# Reading a nanobody interface with a flagellar operon protein

The target is a flagellar operon protein from Bacteriovoracales, or possibly one domain of it. Its site combines a C-terminal strand with nearby loops and helices, offering backbone hydrogen bonds, hydrophobic side chains and charged groups.

Target sequence: MERVTHQLTISKHAKKRLLERQIHFSENDYSRLNEAAHKLKLKGVKESLVITDDAAFILDIDRYCLITAVNKDELSDNIFTKIDATMIL

Starting nanobody (VHH): EVQLVESGGGVVQPGGSLRLSCAASGFSIKNYFMSWVRQAPGKGPEWVSSIIWVAKRILYADSVKGRFTISRDNSKNTLYLQMNSLRPEDTALYYCARDNVSFHGDRGPLLFDHSSQGTLVTVSS

A model of the two together, with the target as the first chain:
Amino acid sequence: MERVTHQLTISKHAKKRLLERQIHFSENDYSRLNEAAHKLKLKGVKESLVITDDAAFILDIDRYCLITAVNKDELSDNIFTKIDATMIL
Amino acid sequence: EVQLVESGGGVVQPGGSLRLSCAASGFSIKNYFMSWVRQAPGKGPEWVSSIIWVAKRILYADSVKGRFTISRDNSKNTLYLQMNSLRPEDTALYYCARDNVSFHGDRGPLLFDHSSQGTLVTVSS
């Protein structure tokens, strides 16, 4: 029996933001976000903030896409009103 | 080896106050969404309050707003619920809980990856 696993894509915008904001984004970070996206999909989330030790990421769960990345000190109340959930890694 | 152990329950007269404590071990409470939930006799669980330190968000159920205060002490890894102006309808088993996912909306979560056993609060004359 084979499992079909969706993989998180990284948008052009997110790539630009990672560089501009000097956010380190390793293969381990990608794997953790990909796993988080699968968990959030099972919970019925459409768009989520995912917070790590280093940064915060906005994921489109329906499309399995990393939309953007921000430094944690740039988080504001407006971000939380636009998303369905927050997950801490 | 995640553990949540609560204390501070008891019998109190209407209008009185109690402070509940929830000591955590095996994890740091600052890294999770922490909640208080209560369950009155013969009823289902009712979310009371949550604290999300990373987002600086504190949420309360409408039924307890202005009377209850959630707080934490990271150095003691302990969550608190200060309950003032207690009413008979606050009588319930109170427990604390954690999860690493918080849904945004007008109701708090009722599903958690870990919860405590509960401490009974009885408000009666």

All structures and outcomes here are computed rather than measured, reflecting how a structure prediction model rates each variant's interface. Numbering runs sequentially along each chain, without an antibody scheme.

At the start, binder residues N100 to H104 in CDR3 run alongside target D84 to I88. The binder's F33 in CDR1 rests on target T86 and I88, while its V54 and A55 in CDR2 meet target I51, I88 and F80. Each round begins from the best design so far and is compared with it.

## CDR3 and the target's strand and helix

What happens when the binder takes L111D? Predicted binding is stronger. The leucine has no lasting contact, whereas the aspartate forms a salt bridge with target K43, a likely source of the gain. Binder W53 also settles against target I88, and L111D is carried forward.

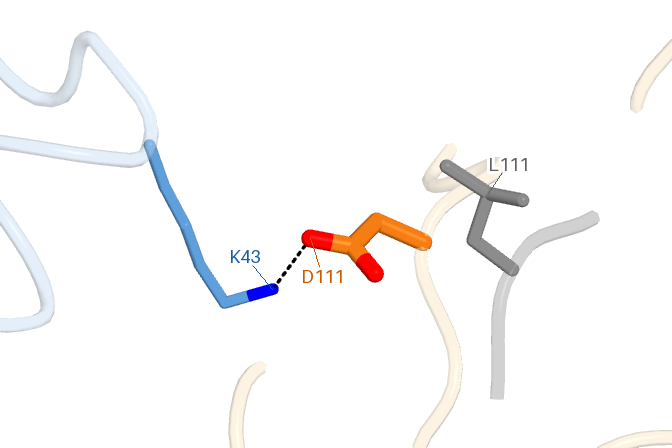
L111D beside target K43, with the old side chain in gray, the new one in orange and the target in blue. These views use one predicted model apiece and draw its polar contacts as dashes; only those that persist from model to model count as bonds in the text.

How does F103V+D111N fare? It ranks worse and is dropped. Binder F103 lies against target K43 and V45, but the smaller valine only grazes V45, D84 and A85. The neutral asparagine gives up the salt bridge to target K43. Either loss could be responsible.

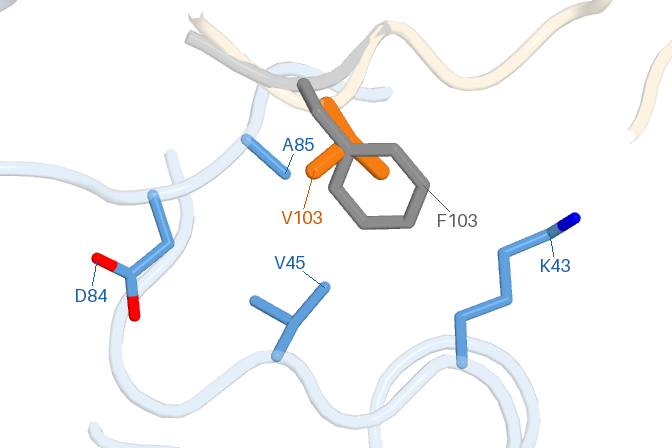
F103V with target K43, V45, D84 and A85.

What about the aromatic replacements H104W+R107Y? Predicted binding is far weaker. Binder H104 nestles among target F80, I83, D84 and A85, hydrogen bonding to T86 and the nearby backbone, while binder R107 forms a salt bridge with target D84. The variant cannot be placed reliably. Tryptophan may be too bulky and tyrosine lacks the charge, but their effects cannot be separated.

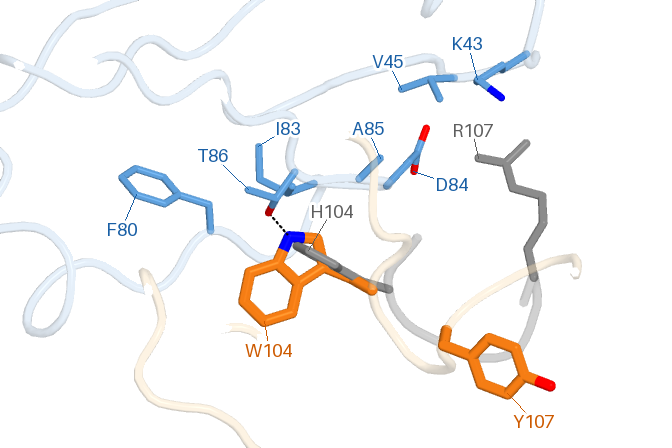
H104W+R107Y with target residues including F80, I83, D84 and T86.

How does the design respond to V101Q? It ranks far worse. Binder V101 sits among target L40, K43 and M87, and the glutamine variant yields no dependable complex. A polar amide probably suits this largely hydrocarbon setting poorly.

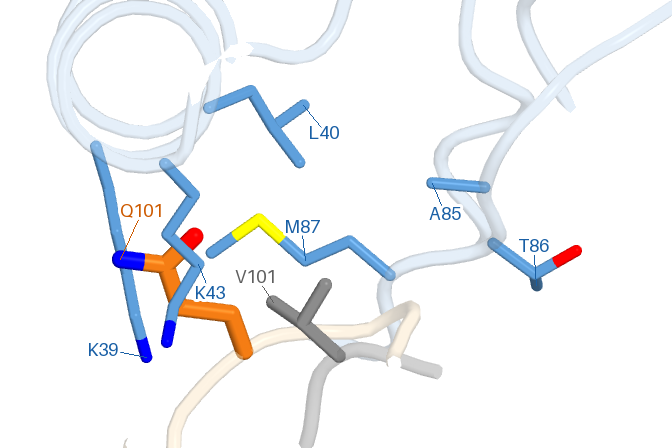
V101Q laid onto the earlier design's pose, near target L40, K43 and M87.

What does N100D, from amide to acid, do next door? It is expected to reduce affinity sharply. Binder N100 hydrogen bonds to target K39 and the backbone of I88, and leans on M87. With aspartate the binding arrangement is uncertain. Despite the nearby lysine, a negative charge may be unwelcome so close to the target's backbone and to binder D99.

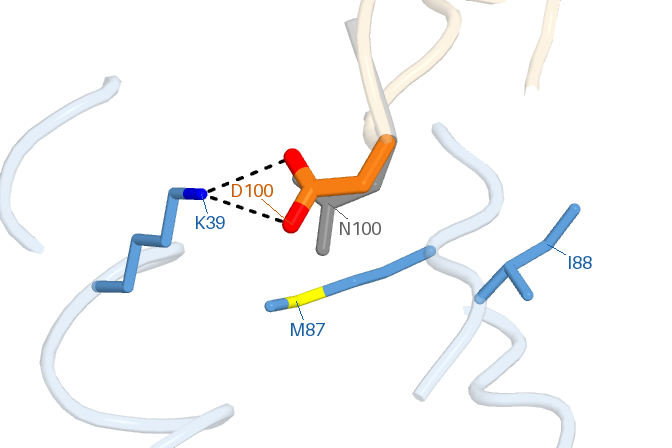
N100D with target K39, M87 and I88.

## The three loops around the target's C-terminal strand

The best design so far still carries only L111D. Where does V54G+D111Y leave it? The variant ranks worse. Glycine removes binder V54's contact with target I51 and F80, and tyrosine only brushes target K43, with no salt bridge. Binder A55 also leaves target F80, although binder W53 reaches target I51. Both replacements may contribute.

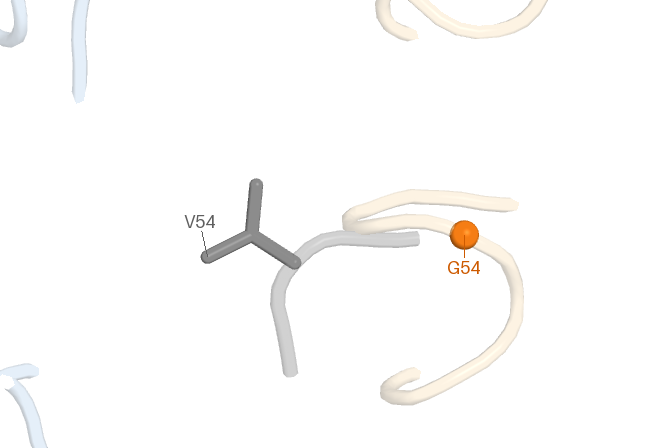
V54G, with the old binder laid onto the new pose and no target residue near enough to draw.

What follows from F33L in CDR1? Predicted binding is much weaker. The phenylalanine covers target T86 and I88, and the leucine variant has no trustworthy placement. Since leucine is also hydrophobic, the ring's size or flat shape seems to matter.

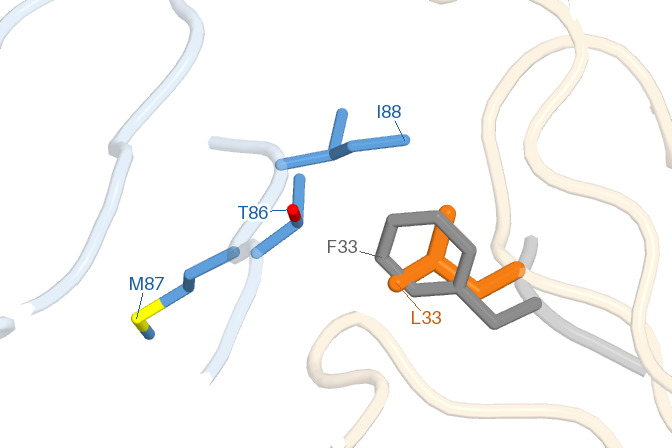
F33L with target T86, M87 and I88.

And S102V, back in CDR3? This ranks better and is kept. Both residues pair with target T86 backbone to backbone, and a salt bridge appears between binder D99 and target K39. Valine favors an extended backbone, so it may steady this strand-like stretch of the loop.

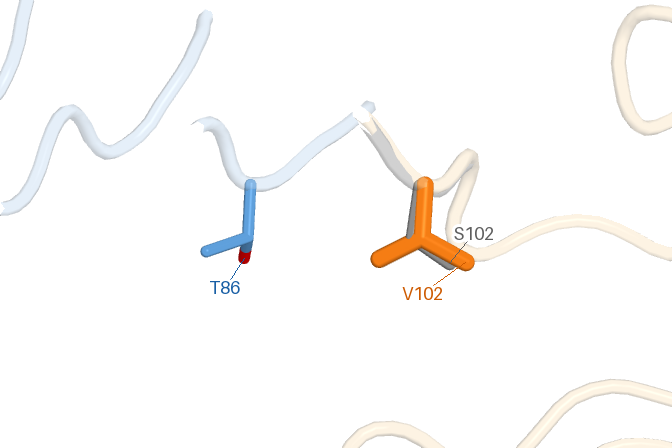
S102V beside target T86.

How does the pair N31I+W53V compare? It ranks far worse. Binder position 31 only skims target I88 with either side chain. Binder W53 rests on that same isoleucine, while valine makes no lasting contact. Losing the large ring is the likelier cause, though it is not tested alone.

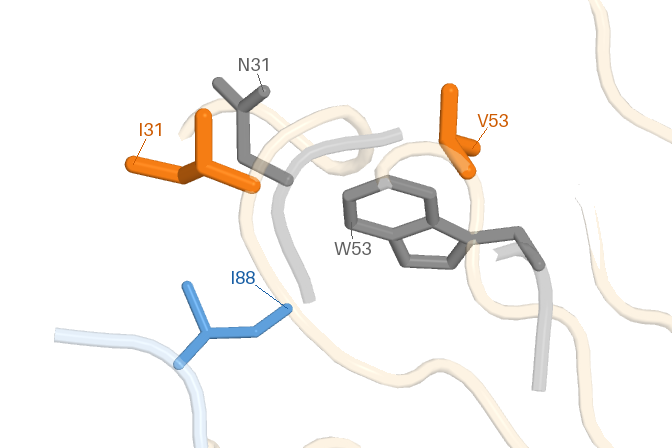
N31I+W53V with target I88.

Does K56N in CDR2 make a difference? Predicted binding is weaker. Neither the lysine nor the asparagine holds a contact with the target, so the contacts do not explain this result.

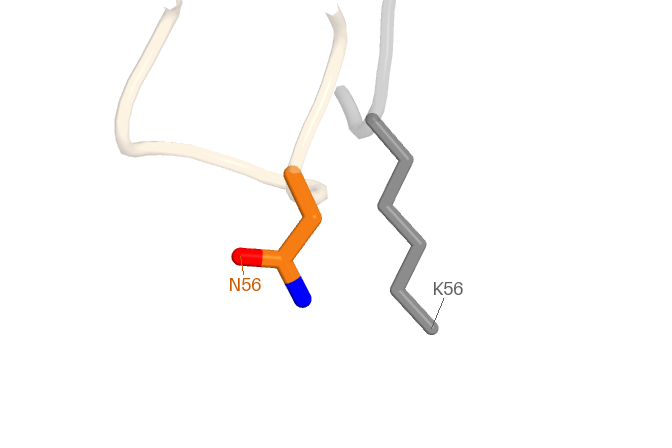
K56N, with no target residue near enough to draw.

What if the binder takes F33N? The design ranks far worse. Asparagine still touches target I88 and hydrogen bonds to the backbone of T86, against which binder I52 now packs. These contacts apparently cannot replace the ring's broad cover of both target residues, consistent with F33L.

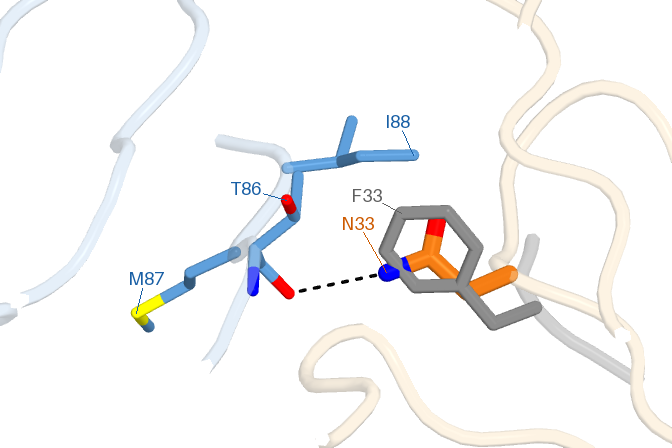
F33N with target T86, M87 and I88.

## The surface around target F80 and the adjoining strand

With L111D+S102V in place, what does R57G do? It is expected to reduce affinity greatly. Binder R57 lies against target F80, a contact glycine cannot supply, and the salt bridge from binder D111 to target K43 disappears too. Glycine may also loosen CDR2 and shift how the nanobody sits.

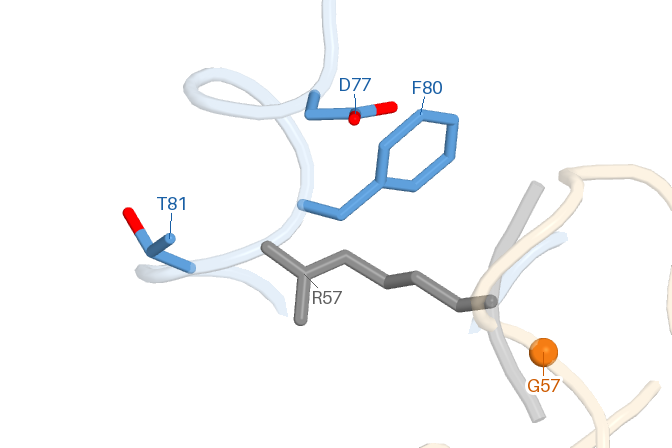
R57G with target D77, F80 and T81.

How about A55E, in the same loop? It ranks worse. Alanine touches target F80, whereas glutamate finds no stable partner. A carboxylate is probably a poor match for this hydrophobic surface.

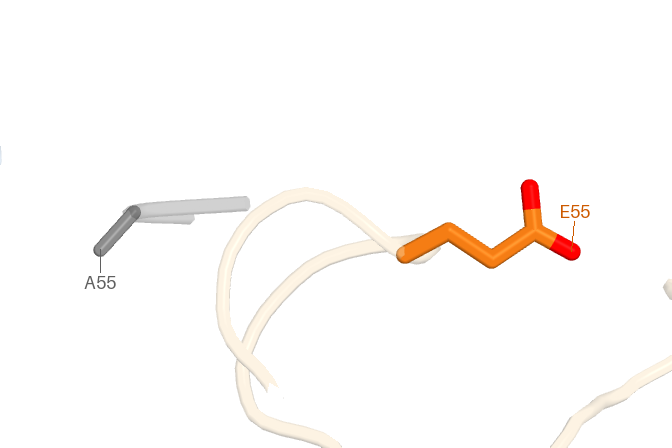
A55E, with the old binder laid onto the new pose and no target residue near enough to draw.

What comes of F33Y+V101M? Predicted binding is far weaker. Tyrosine still meets target T86 and I88, and methionine still meets target L40, K43 and M87. However, binder D99 loses its salt bridges to target K39 and K43, and binder N100 loses its hydrogen bond to target K39. The larger side chains may nudge CDR3 out of position, but neither can be singled out.

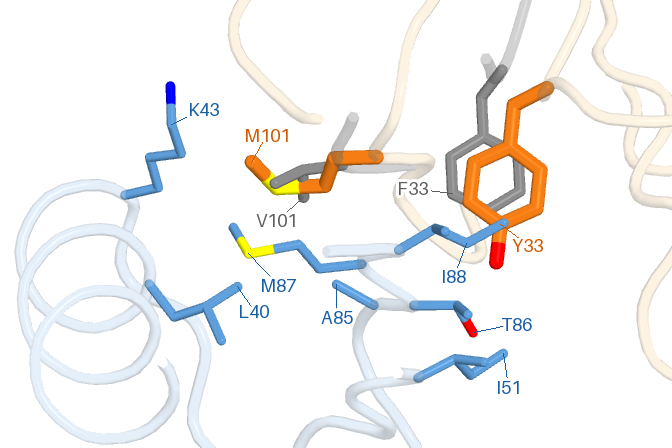
F33Y+V101M with target residues including L40, K43, T86, M87 and I88.

Where does A55L+N100Q land? It ranks far better, and both replacements are carried forward. Leucine extends the alanine's contact with target F80 to L49 and L75, and binder L59 joins in against target F80. Glutamine keeps the hydrogen bonds to the backbone of target I88 but gives up the asparagine's contacts with target K39 and M87. Binder D99 also loses its bridge to target K39, so that lysine appears dispensable here. Filling the hydrophobic patch plausibly explains the gain, although neither replacement is isolated.

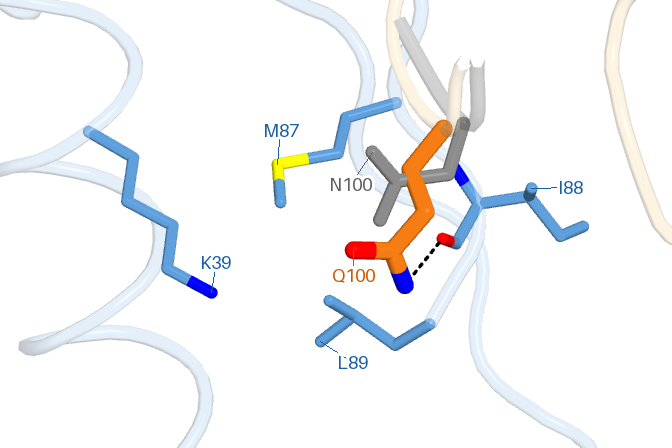
N100Q with target K39, M87, I88 and L89.

## The target's loop leading into the strand

What is the effect of W53H+H104N on this design? It ranks worse. Histidine at binder position 53 does not hold the tryptophan's contact with target I88. Asparagine at 104 keeps hydrogen bonds to the backbone of target F80, I83 and D84, but loses those to T86 and the packing against F80, I83 and A85. Binder L59 also leaves target F80. Smaller side chains may cost useful surface at both positions.

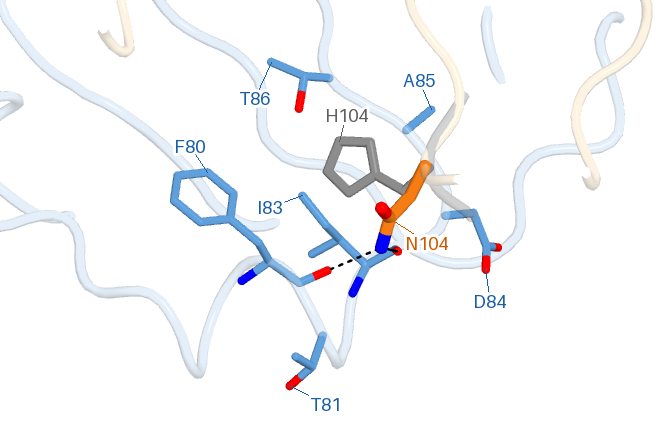
H104N with target F80, T81, I83, D84, A85 and T86.

And with a different partner, as V102G+H104N? Predicted binding is much weaker. Glycine preserves the backbone pairing with target T86, but of the histidine's contacts, asparagine now keeps only the backbone pairing with target D84. Packing shifts elsewhere: binder F33, W53 and L55 lose target M87, I88 and L49 respectively, while binder V54 gains target I88 and binder L55 gains target I51 and T86. A more flexible CDR3 would fit the earlier result for S102V, though glycine's share cannot be separated.

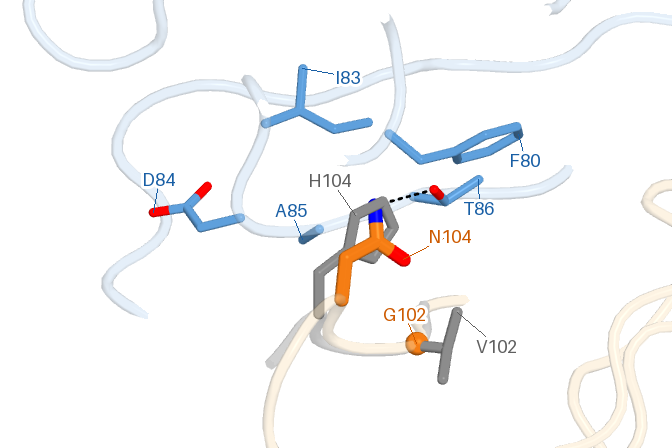
V102G+H104N with target F80, I83, D84, A85 and T86.

## The whole interface

Which design comes out best overall? It is A55L+N100Q+S102V+L111D, which ranks far better than the starting nanobody.

Final sequence: EVQLVESGGGVVQPGGSLRLSCAASGFSIKNYFMSWVRQAPGKGPEWVSSIIWVLKRILYADSVKGRFTISRDNSKNTLYLQMNSLRPEDTALYYCARDQVVFHGDRGPLDFDHSSQGTLVTVSS

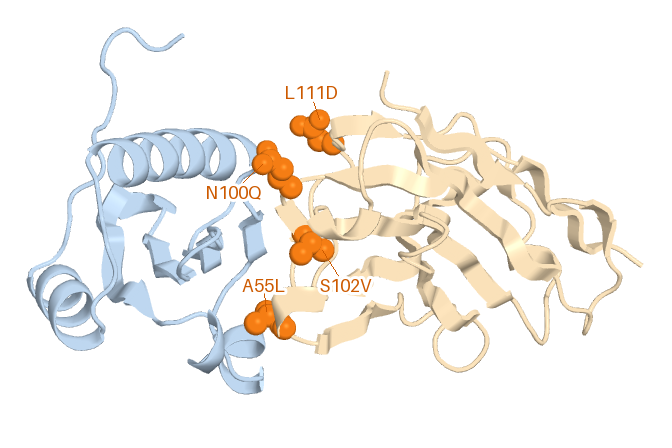
The final complex, with the target in pale blue, the binder in pale orange and the side chains that differ from the start as orange spheres.

So what does this target want from a binder? The predictions favor a CDR3 that pairs with the backbone of target D84, T86 and I88. Along that stretch of the binder, they prefer a neutral amide at 100, a compact hydrophobic valine at 101, a strand-favoring valine at 102 and a histidine at 104 that both packs and hydrogen bonds. Phenylalanine at 103 covers target V45, and aspartates at binder positions 99 and 111 complement target K43.

Around that core, the predictions favor broad hydrophobic contact: binder F33 and W53 over target I88, binder L55 against target L49, L75 and F80, and binder R57 alongside target F80. The support for binder W53, L55, Q100, F103 and H104 comes from paired replacements, so their individual roles are less certain.

The predictions argue against acids at binder positions 55 and 100, glutamine at 101, glycine at 57 and losing the ring at 33. They also disfavor K56N, for no evident reason, and combinations that remove the charge at 111, shrink W53, replace H104 or enlarge F33 and V101 together.